# Side-chain changes in a nanobody modeled against an Opitutae SWIM-type domain-containing protein

The nanobody covered a largely nonpolar, alanine-rich surface formed by the N-terminal helix and part of the C-terminal helix of its target, a SWIM-type domain-containing protein (or one domain of it) from Opitutae. All structures and binding outcomes were computed, and none was tested experimentally.

Target sequence: MFSAAKDAMASRAAQAYLNNRIARYGRLQELRIDSRARTMEGTCLLDGERTPITIQVERYEISERDGAKYLTMHRCRCARPWLQNLLRDFVEGRSVELPAWAAAAL

Starting nanobody sequence: QVQLQESGGGLVQAGGSLRLSCAASGNISSTATMGWYRQAPGKEREFVAAIIAGTVPLYADSVKGRFTISRDNAKNTVYLQMNSLKPEDTAVYYCASDQSPYWGQGTQVTVSS

Co-folded model of the target and the binder:
Amino acid sequence: MFSAAKDAMASRAAQAYLNNRIARYGRLQELRIDSRARTMEGTCLLDGERTPITIQVERYEISERDGAKYLTMHRCRCARPWLQNLLRDFVEGRSVELPAWAAAAL
Amino acid sequence: QVQLQESGGGLVQAGGSLRLSCAASGNISSTATMGWYRQAPGKEREFVAAIIAGTVPLYADSVKGRFTISRDNAKNTVYLQMNSLKPEDTAVYYCASDQSPYWGQGTQVTVSS
């Protein structure tokens, strides 16, 4: 449940954006952004699996560099150890440039 | 600050149609995501439809083919055309945007059998 309406709609926008990019691998069934707490939680069903995987981002940061805004995810958690290791090695601490519509929402 | 006002709800027989409106006051961006959630008694608020980043419509599976979302940028208004209504569509419908922090009062849609 979203206490802020902006977070509900931003979560749907991000969910649609990510699903368009990950369609070959699976489907994000739910994405919950809490812009006040700076947290994210997603539930994804990977192709060929019966049980969804929940991934939690315990903290994200927005930074600005040369007029562009960037997202960095910290402390990604998942109940599957292999995926948690993958997230730690390839996702945590990496900055991703945000499109203008996403930067305004976060 | 952007504020949103829902209207257009009412009582309609199953199979009927209604059009909901959501008027934005203030300077809402043309790339804002705007859309609709609904809440039936005893249930959690659920996604219905949105125009993502001002251009791409998205629908919940339960309403695809029956509901159409559109936006009039000149009026800063988003519409939800609801056709082939079912009793299961009965709910309070809320407009939302990623540029407005508050849920409004919503508009009641009641579909009788």
């Amino acid at each position: 449940m979203f206490s802020a309406a902006k977070d509900a709609m931003a979560s749907r926008a991000a969910q649609a954006y990510l699903n368009n990019r990950i369609a070959r691998y699976g489907r994000l069934q739910e994405l919950r952004i809490d812009s006040r707490a700076r947290t994210m939680e997603g539930t994804c069903l990977l192709d060929g699996e019966r049980t969804p995987i929940t991934i939690q981002v315990e903290r994200y940061e927005i930074s600005e560099r040369d007029g562009a805004k960037y997202l960095t995810m910290h402390r990604c958690r998942c109940a599957r150890p292999w995926l948690q290791n993958l997230l730690r090695d390839f996702v945590e601490g990496r900055s991703v440039e945000l499109p203008a519509w996403a930067a305004a929402a976060l | 600050q952007v504020q949103l006002q829902e209207s257009g709800g009412g009582l309609v027989q199953a199979g009927g149609s209604l059009r909901l409106s959501c008027a934005a006051s203030g300077n809402i961006s043309s790339t804002a995501t705007m859309g609709w959630y609904r809440q039936a008694p005893g249930k959690e608020r659920e996604f219905v439809a949105a125009i993502i980043a001002g251009t791409v419509p998205l629908y919940a599976d339960s309403v695809k083919g029956r509901f159409t979302i559109s936006r009039d940028n000149a009026k800063n208004t988003v519409y939800l055309q609801m056709n082939s209504l079912k009793p299961e569509d009965t709910a309070v419908y809320y407009c939302a945007s990623d540029q407005s922090p508050y849920w409004g009062q919503g508009t009641q849609v009641t579909v009788s059998s």

Numbering is sequential along each chain, without an antibody scheme. Initially, binder Thr33, Tyr37, Ala50, Ala96 and Asp98 surrounded target Met9, while the CDR3 backbone hydrogen-bonded to that of target Ala5 and Lys6. Each change was made in the binder and compared with the working design, the best up to that point.

## 1. Ser30Glu

Modeling suggested that, upon Ser30Glu, the binder roughly retained its affinity. Neither residue at this CDR1 position touched the target consistently, so the added charge probably lay outside the interface. The change was not kept.

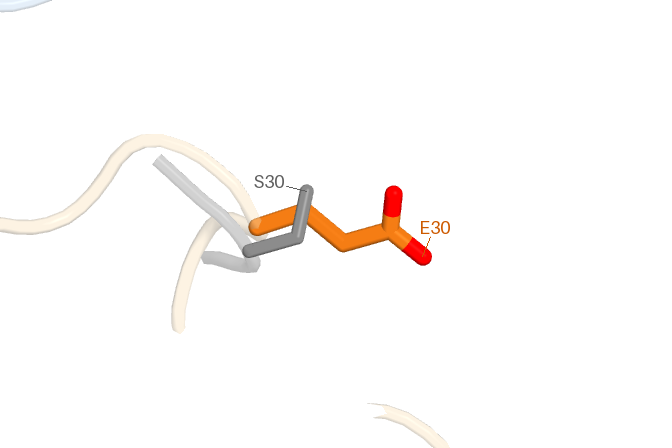
Ser30Glu, with no target residue close enough to draw; close-ups show old side chains in gray, new ones in orange and target residues in blue. Dashes in these pictures mark polar contacts in a single prediction; the discussion ignores those that don't recur across predictions.

## 2. Gly35Gln

With Gly35Gln, the binder was expected to bind far less tightly. The CDR1 glycine had grazed target Met9, and the variant could not be placed confidently. Glutamine probably intruded on space that the methionine needed.

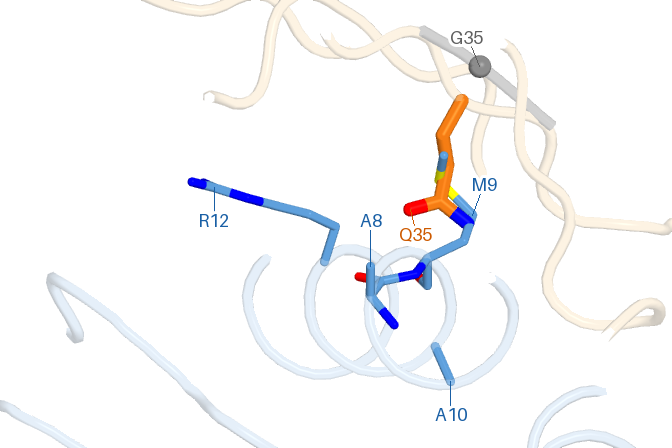
Gly35Gln overlaid on the earlier pose, with target Ala8, Met9, Ala10 and Arg12.

## 3. Ser100Ile

Ser100Ile was predicted to be affinity-enhancing. Both residues at this CDR3 position formed the same backbone hydrogen bond with target Lys6, so the contacts did not explain the gain. This variant became the working design.

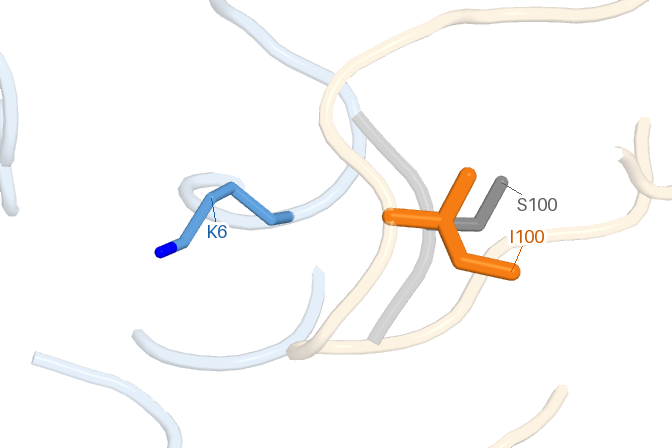
Ser100Ile beside target Lys6.

## 4. Tyr102Arg

Per the model, binding after Tyr102Arg moved sharply downward. The CDR3 tyrosine had only brushed target Ala5, yet the variant had no reliable pose. The ring may have supported the loop, or a positive charge may have been unfavorable near target Lys6.

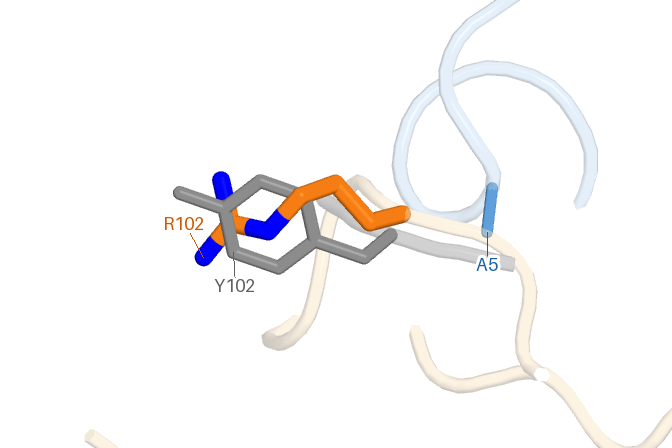
Tyr102Arg overlaid on the earlier pose, with target Ala5.

## 5. Pro101Thr

Given Pro101Thr, the binder was predicted to bind much worse. The CDR3 proline had rested against target Lys6 and hydrogen-bonded to Ala5, backbone to backbone. The variant's placement was uncertain, perhaps because small, polar threonine offered a poorer packing surface than a ring.

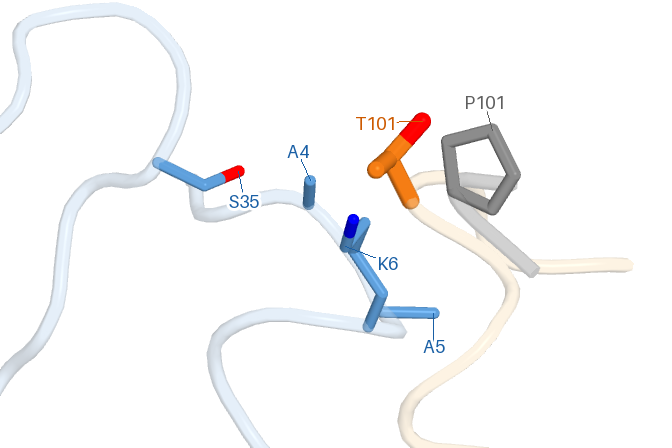
Pro101Thr overlaid on the earlier pose, with target Ala4, Ala5, Lys6 and Ser35.

## 6. Thr33Phe

The computed affinity conferred by Thr33Phe trailed far behind that of the working design. The CDR1 threonine had fitted against target Met9 and Ala13, whereas phenylalanine yielded no dependable complex. Although the patch was nonpolar, the ring was probably too bulky for it.

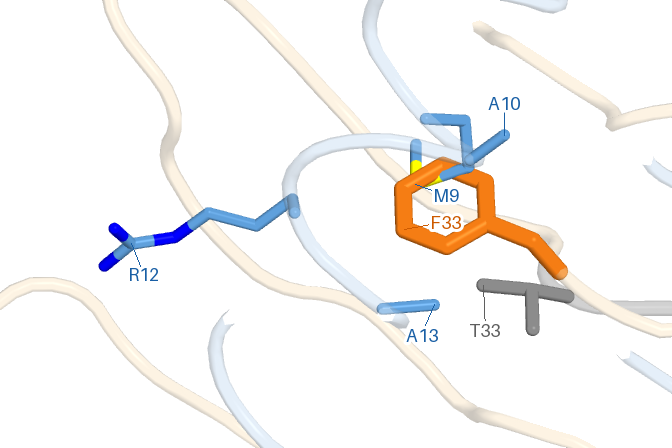
Thr33Phe overlaid on the earlier pose, with target Met9, Ala10, Arg12 and Ala13.

## 7. Tyr102Lys

Modeling suggested that, upon Tyr102Lys, the binder lost much of its affinity. As with arginine, a ring lightly touching target Ala5 gave way to a flexible cation, and no pose was well supported. Loss of the ring and gain of charge could not be separated as causes.

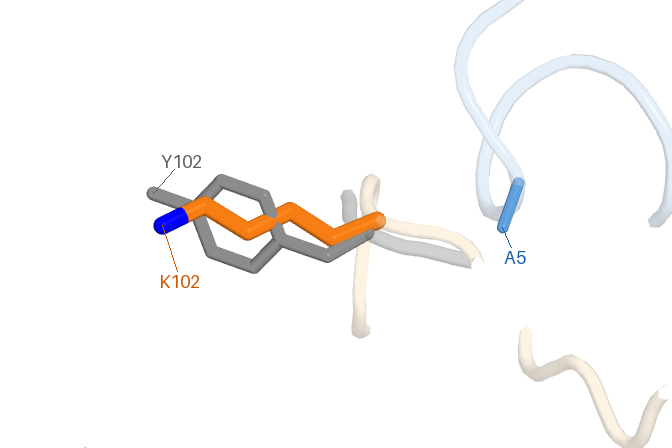
Tyr102Lys overlaid on the earlier pose, with target Ala5.

## 8. Asp98Leu

With Asp98Leu, the binder was expected to bind much less tightly. Leucine kept this CDR3 position's contacts with target Met9, Ala10 and Ala105 and also reached Trp101, while binder Leu58 newly met target Ala16. The added packing did not explain the loss; the aspartate may have had a polar role in shaping the loop.

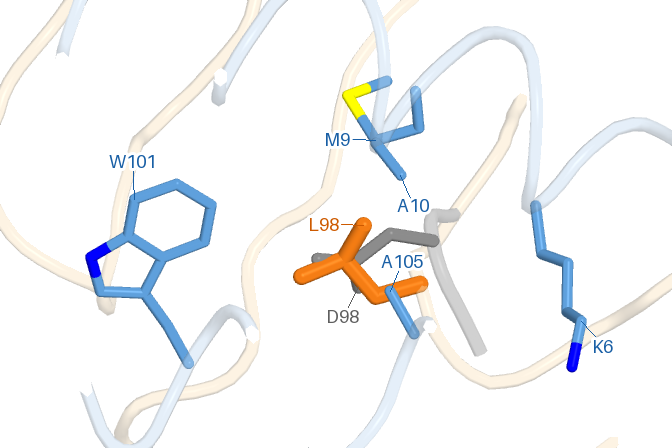
Asp98Leu with target Lys6, Met9, Ala10, Trp101 and Ala105.

## 9. Leu58Arg

Leu58Arg was predicted to be strongly affinity-reducing. The CDR2 leucine had lain against target Arg12, and the variant lacked a credible binding position. Replacing a nonpolar contact with a like charge plausibly caused repulsion.

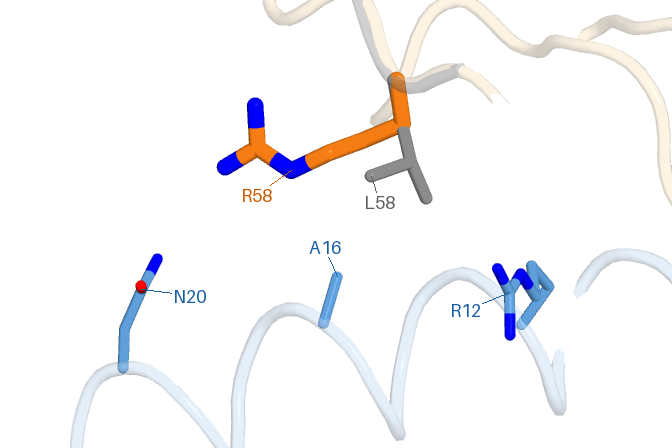
Leu58Arg overlaid on the earlier pose, with target Arg12, Ala16 and Asn20.

## 10. Pro101Tyr

Per the model, binding after Pro101Tyr moved upward. Tyrosine preserved proline's packing on target Lys6 and its backbone bond to Ala5, while adding packing against Ala4 and Arg36 and a backbone bond to Lys6. Neighboring binder Tyr102 also gained a hydrogen bond to target Arg36.

The broad ring probably suited the long aliphatic portions of the lysine and arginine, extending the interface to a nearby target loop. The working design now carried Ser100Ile/Pro101Tyr.

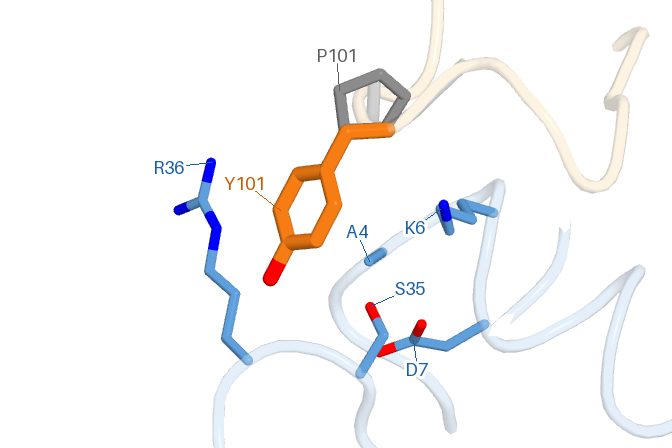
Pro101Tyr with target Ala4, Lys6, Asp7, Ser35 and Arg36.

## 11. Asp98Glu

Given Asp98Glu, the binder was predicted to bind far worse. Glutamate still touched target Ala10 and Ala105, but both it and binder Ala50 lost contact with target Met9. Together with the leucine result, this suggested that the site needed aspartate's short reach as well as its charge.

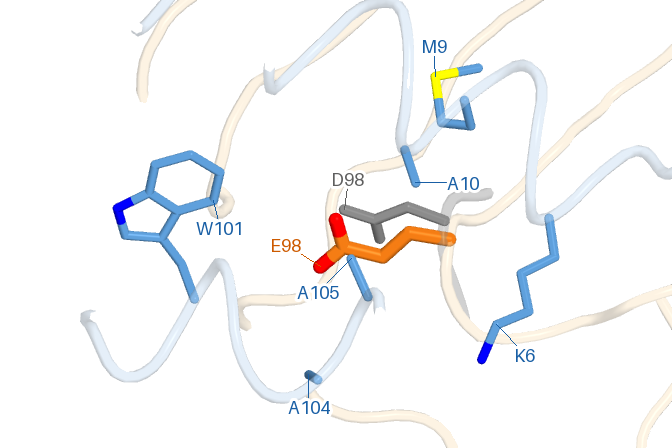
Asp98Glu with target Lys6, Met9, Ala10, Trp101, Ala104 and Ala105.

## 12. Tyr102Phe

The computed affinity conferred by Tyr102Phe roughly equaled that of the working design. Without the hydroxyl, the hydrogen bond to target Arg36 disappeared, leaving only glancing contact with Ala5 and Arg36. That bond therefore appeared dispensable, with an uncharged ring sufficing. Tyrosine was retained.

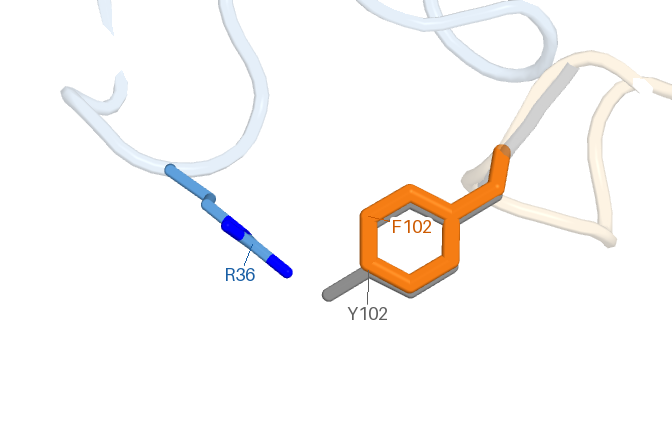
Tyr102Phe beside target Arg36.

## 13. Thr33Phe

Modeling suggested that, upon Thr33Phe in the Tyr101 background, the binder lost substantial affinity. Threonine's packing against target Met9 and Ala13 again gave way to an uncertain pose. The extended CDR3 contacts apparently could not offset crowding in CDR1.

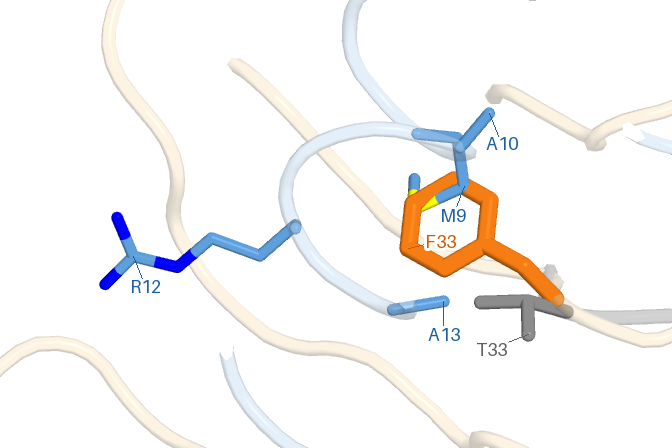
Thr33Phe overlaid on the preceding pose, with target Met9, Ala10, Arg12 and Ala13.

## 14. Ile100Ser

With Ile100Ser, a return to the starting residue, the binder was expected to bind about as tightly. The backbone bond to target Lys6 persisted. Isoleucine's earlier advantage was thus not evident alongside binder Tyr101, although it stayed in the working design.

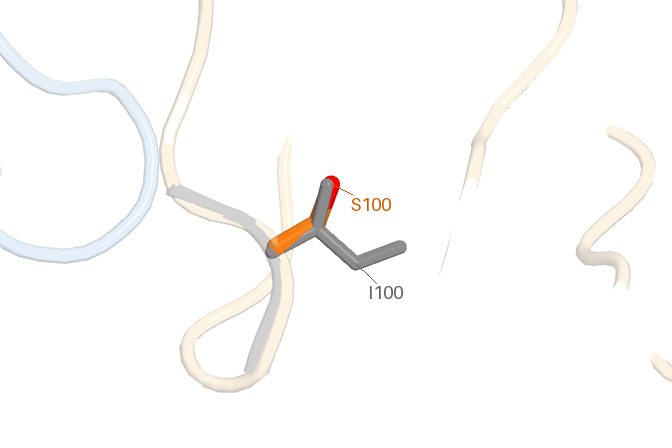
Ile100Ser, with no target residue near enough to draw.

## 15. Ser97Leu

Ser97Leu was predicted to be markedly affinity-reducing. The CDR3 serine had made marginal contact with target Ala5, Lys6 and Met9, and the leucine variant could not be positioned reliably. Light contact evidently did not mean spare room, and the larger side chain may have displaced the loop.

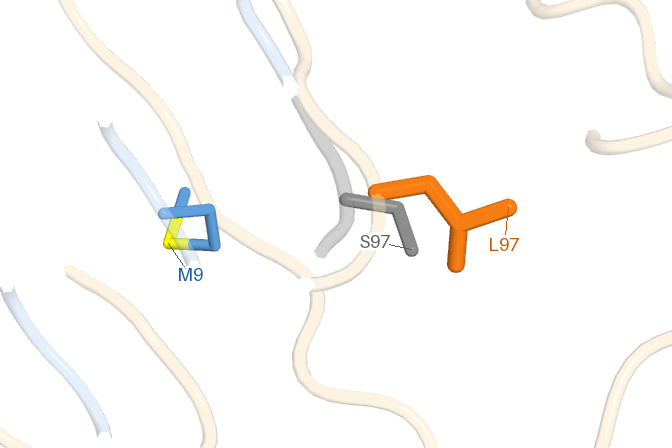
Ser97Leu overlaid on the earlier pose, with target Met9.

## 16. Ser97Tyr

Per the model, binding after Ser97Tyr moved steeply downward. Tyrosine retained a hydroxyl but, like leucine, gave no trustworthy complex. Bulk was the likeliest shared problem so close to target Ala5, Lys6 and Met9.

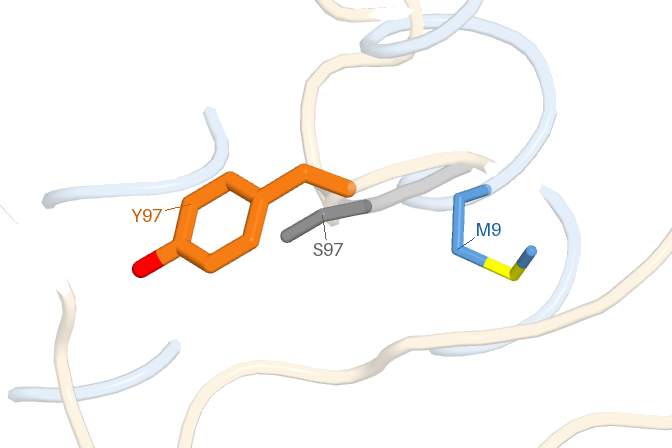
Ser97Tyr overlaid on the earlier pose, with target Met9.

## 17. Ile100Asp

Given Ile100Asp, the binder was predicted to bind worse. Aspartate kept the backbone bond to target Lys6, but binder Tyr101 lost its own, and binder Ala50 and Ala96 no longer met target Met9. Because serine and isoleucine were both tolerated, the negative charge may have shifted the loop.

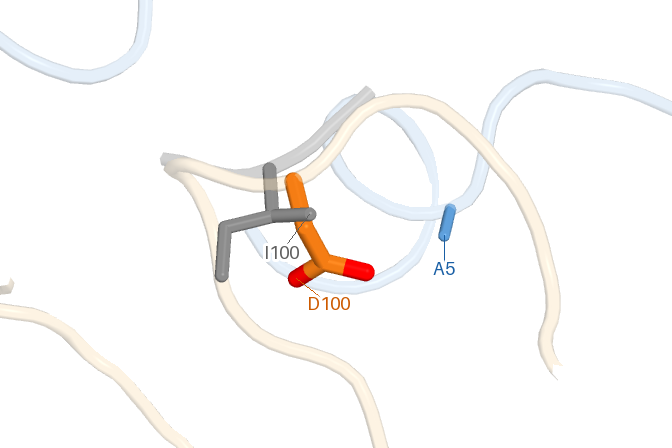
Ile100Asp beside target Ala5.

## Final design and interface preferences

The best design overall carried Ser100Ile/Pro101Tyr. It had a confidently modeled interface and was predicted to bind far better than the starting nanobody.

Final nanobody sequence: QVQLQESGGGLVQAGGSLRLSCAASGNISSTATMGWYRQAPGKEREFVAAIIAGTVPLYADSVKGRFTISRDNAKNTVYLQMNSLKPEDTAVYYCASDQIYYWGQGTQVTVSS

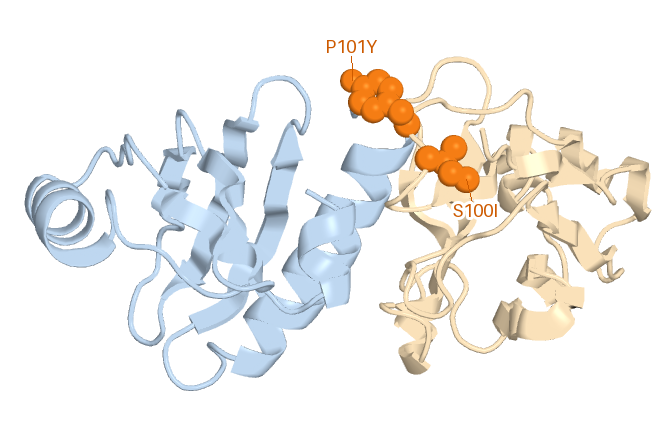
The final complex, with the target in pale blue, the binder in pale orange and side chains that differ from the start as orange spheres.

The predictions favored a close fit around target Met9, with compact residues at binder Thr33, Gly35 and Ser97, and aspartate specifically at 98. Binder Tyr37, Ala50 and Ala96 completed this site, while Phe47 lay on target Arg12, Ile52 on Ala13 and Ala53 on Trp101. Binder Glu44 and Trp103 engaged the target's N-terminus. These supporting positions were not varied.

Along CDR3, the predictions favored backbone pairing with target Ala5 and Lys6, an uncharged residue at binder position 100, tyrosine at 101 reaching target Ala4 and Arg36, and an aromatic ring at 102. They disfavored added bulk around target Met9, positive charge at binder positions 58 and 102, threonine at 101 and aspartate at 100.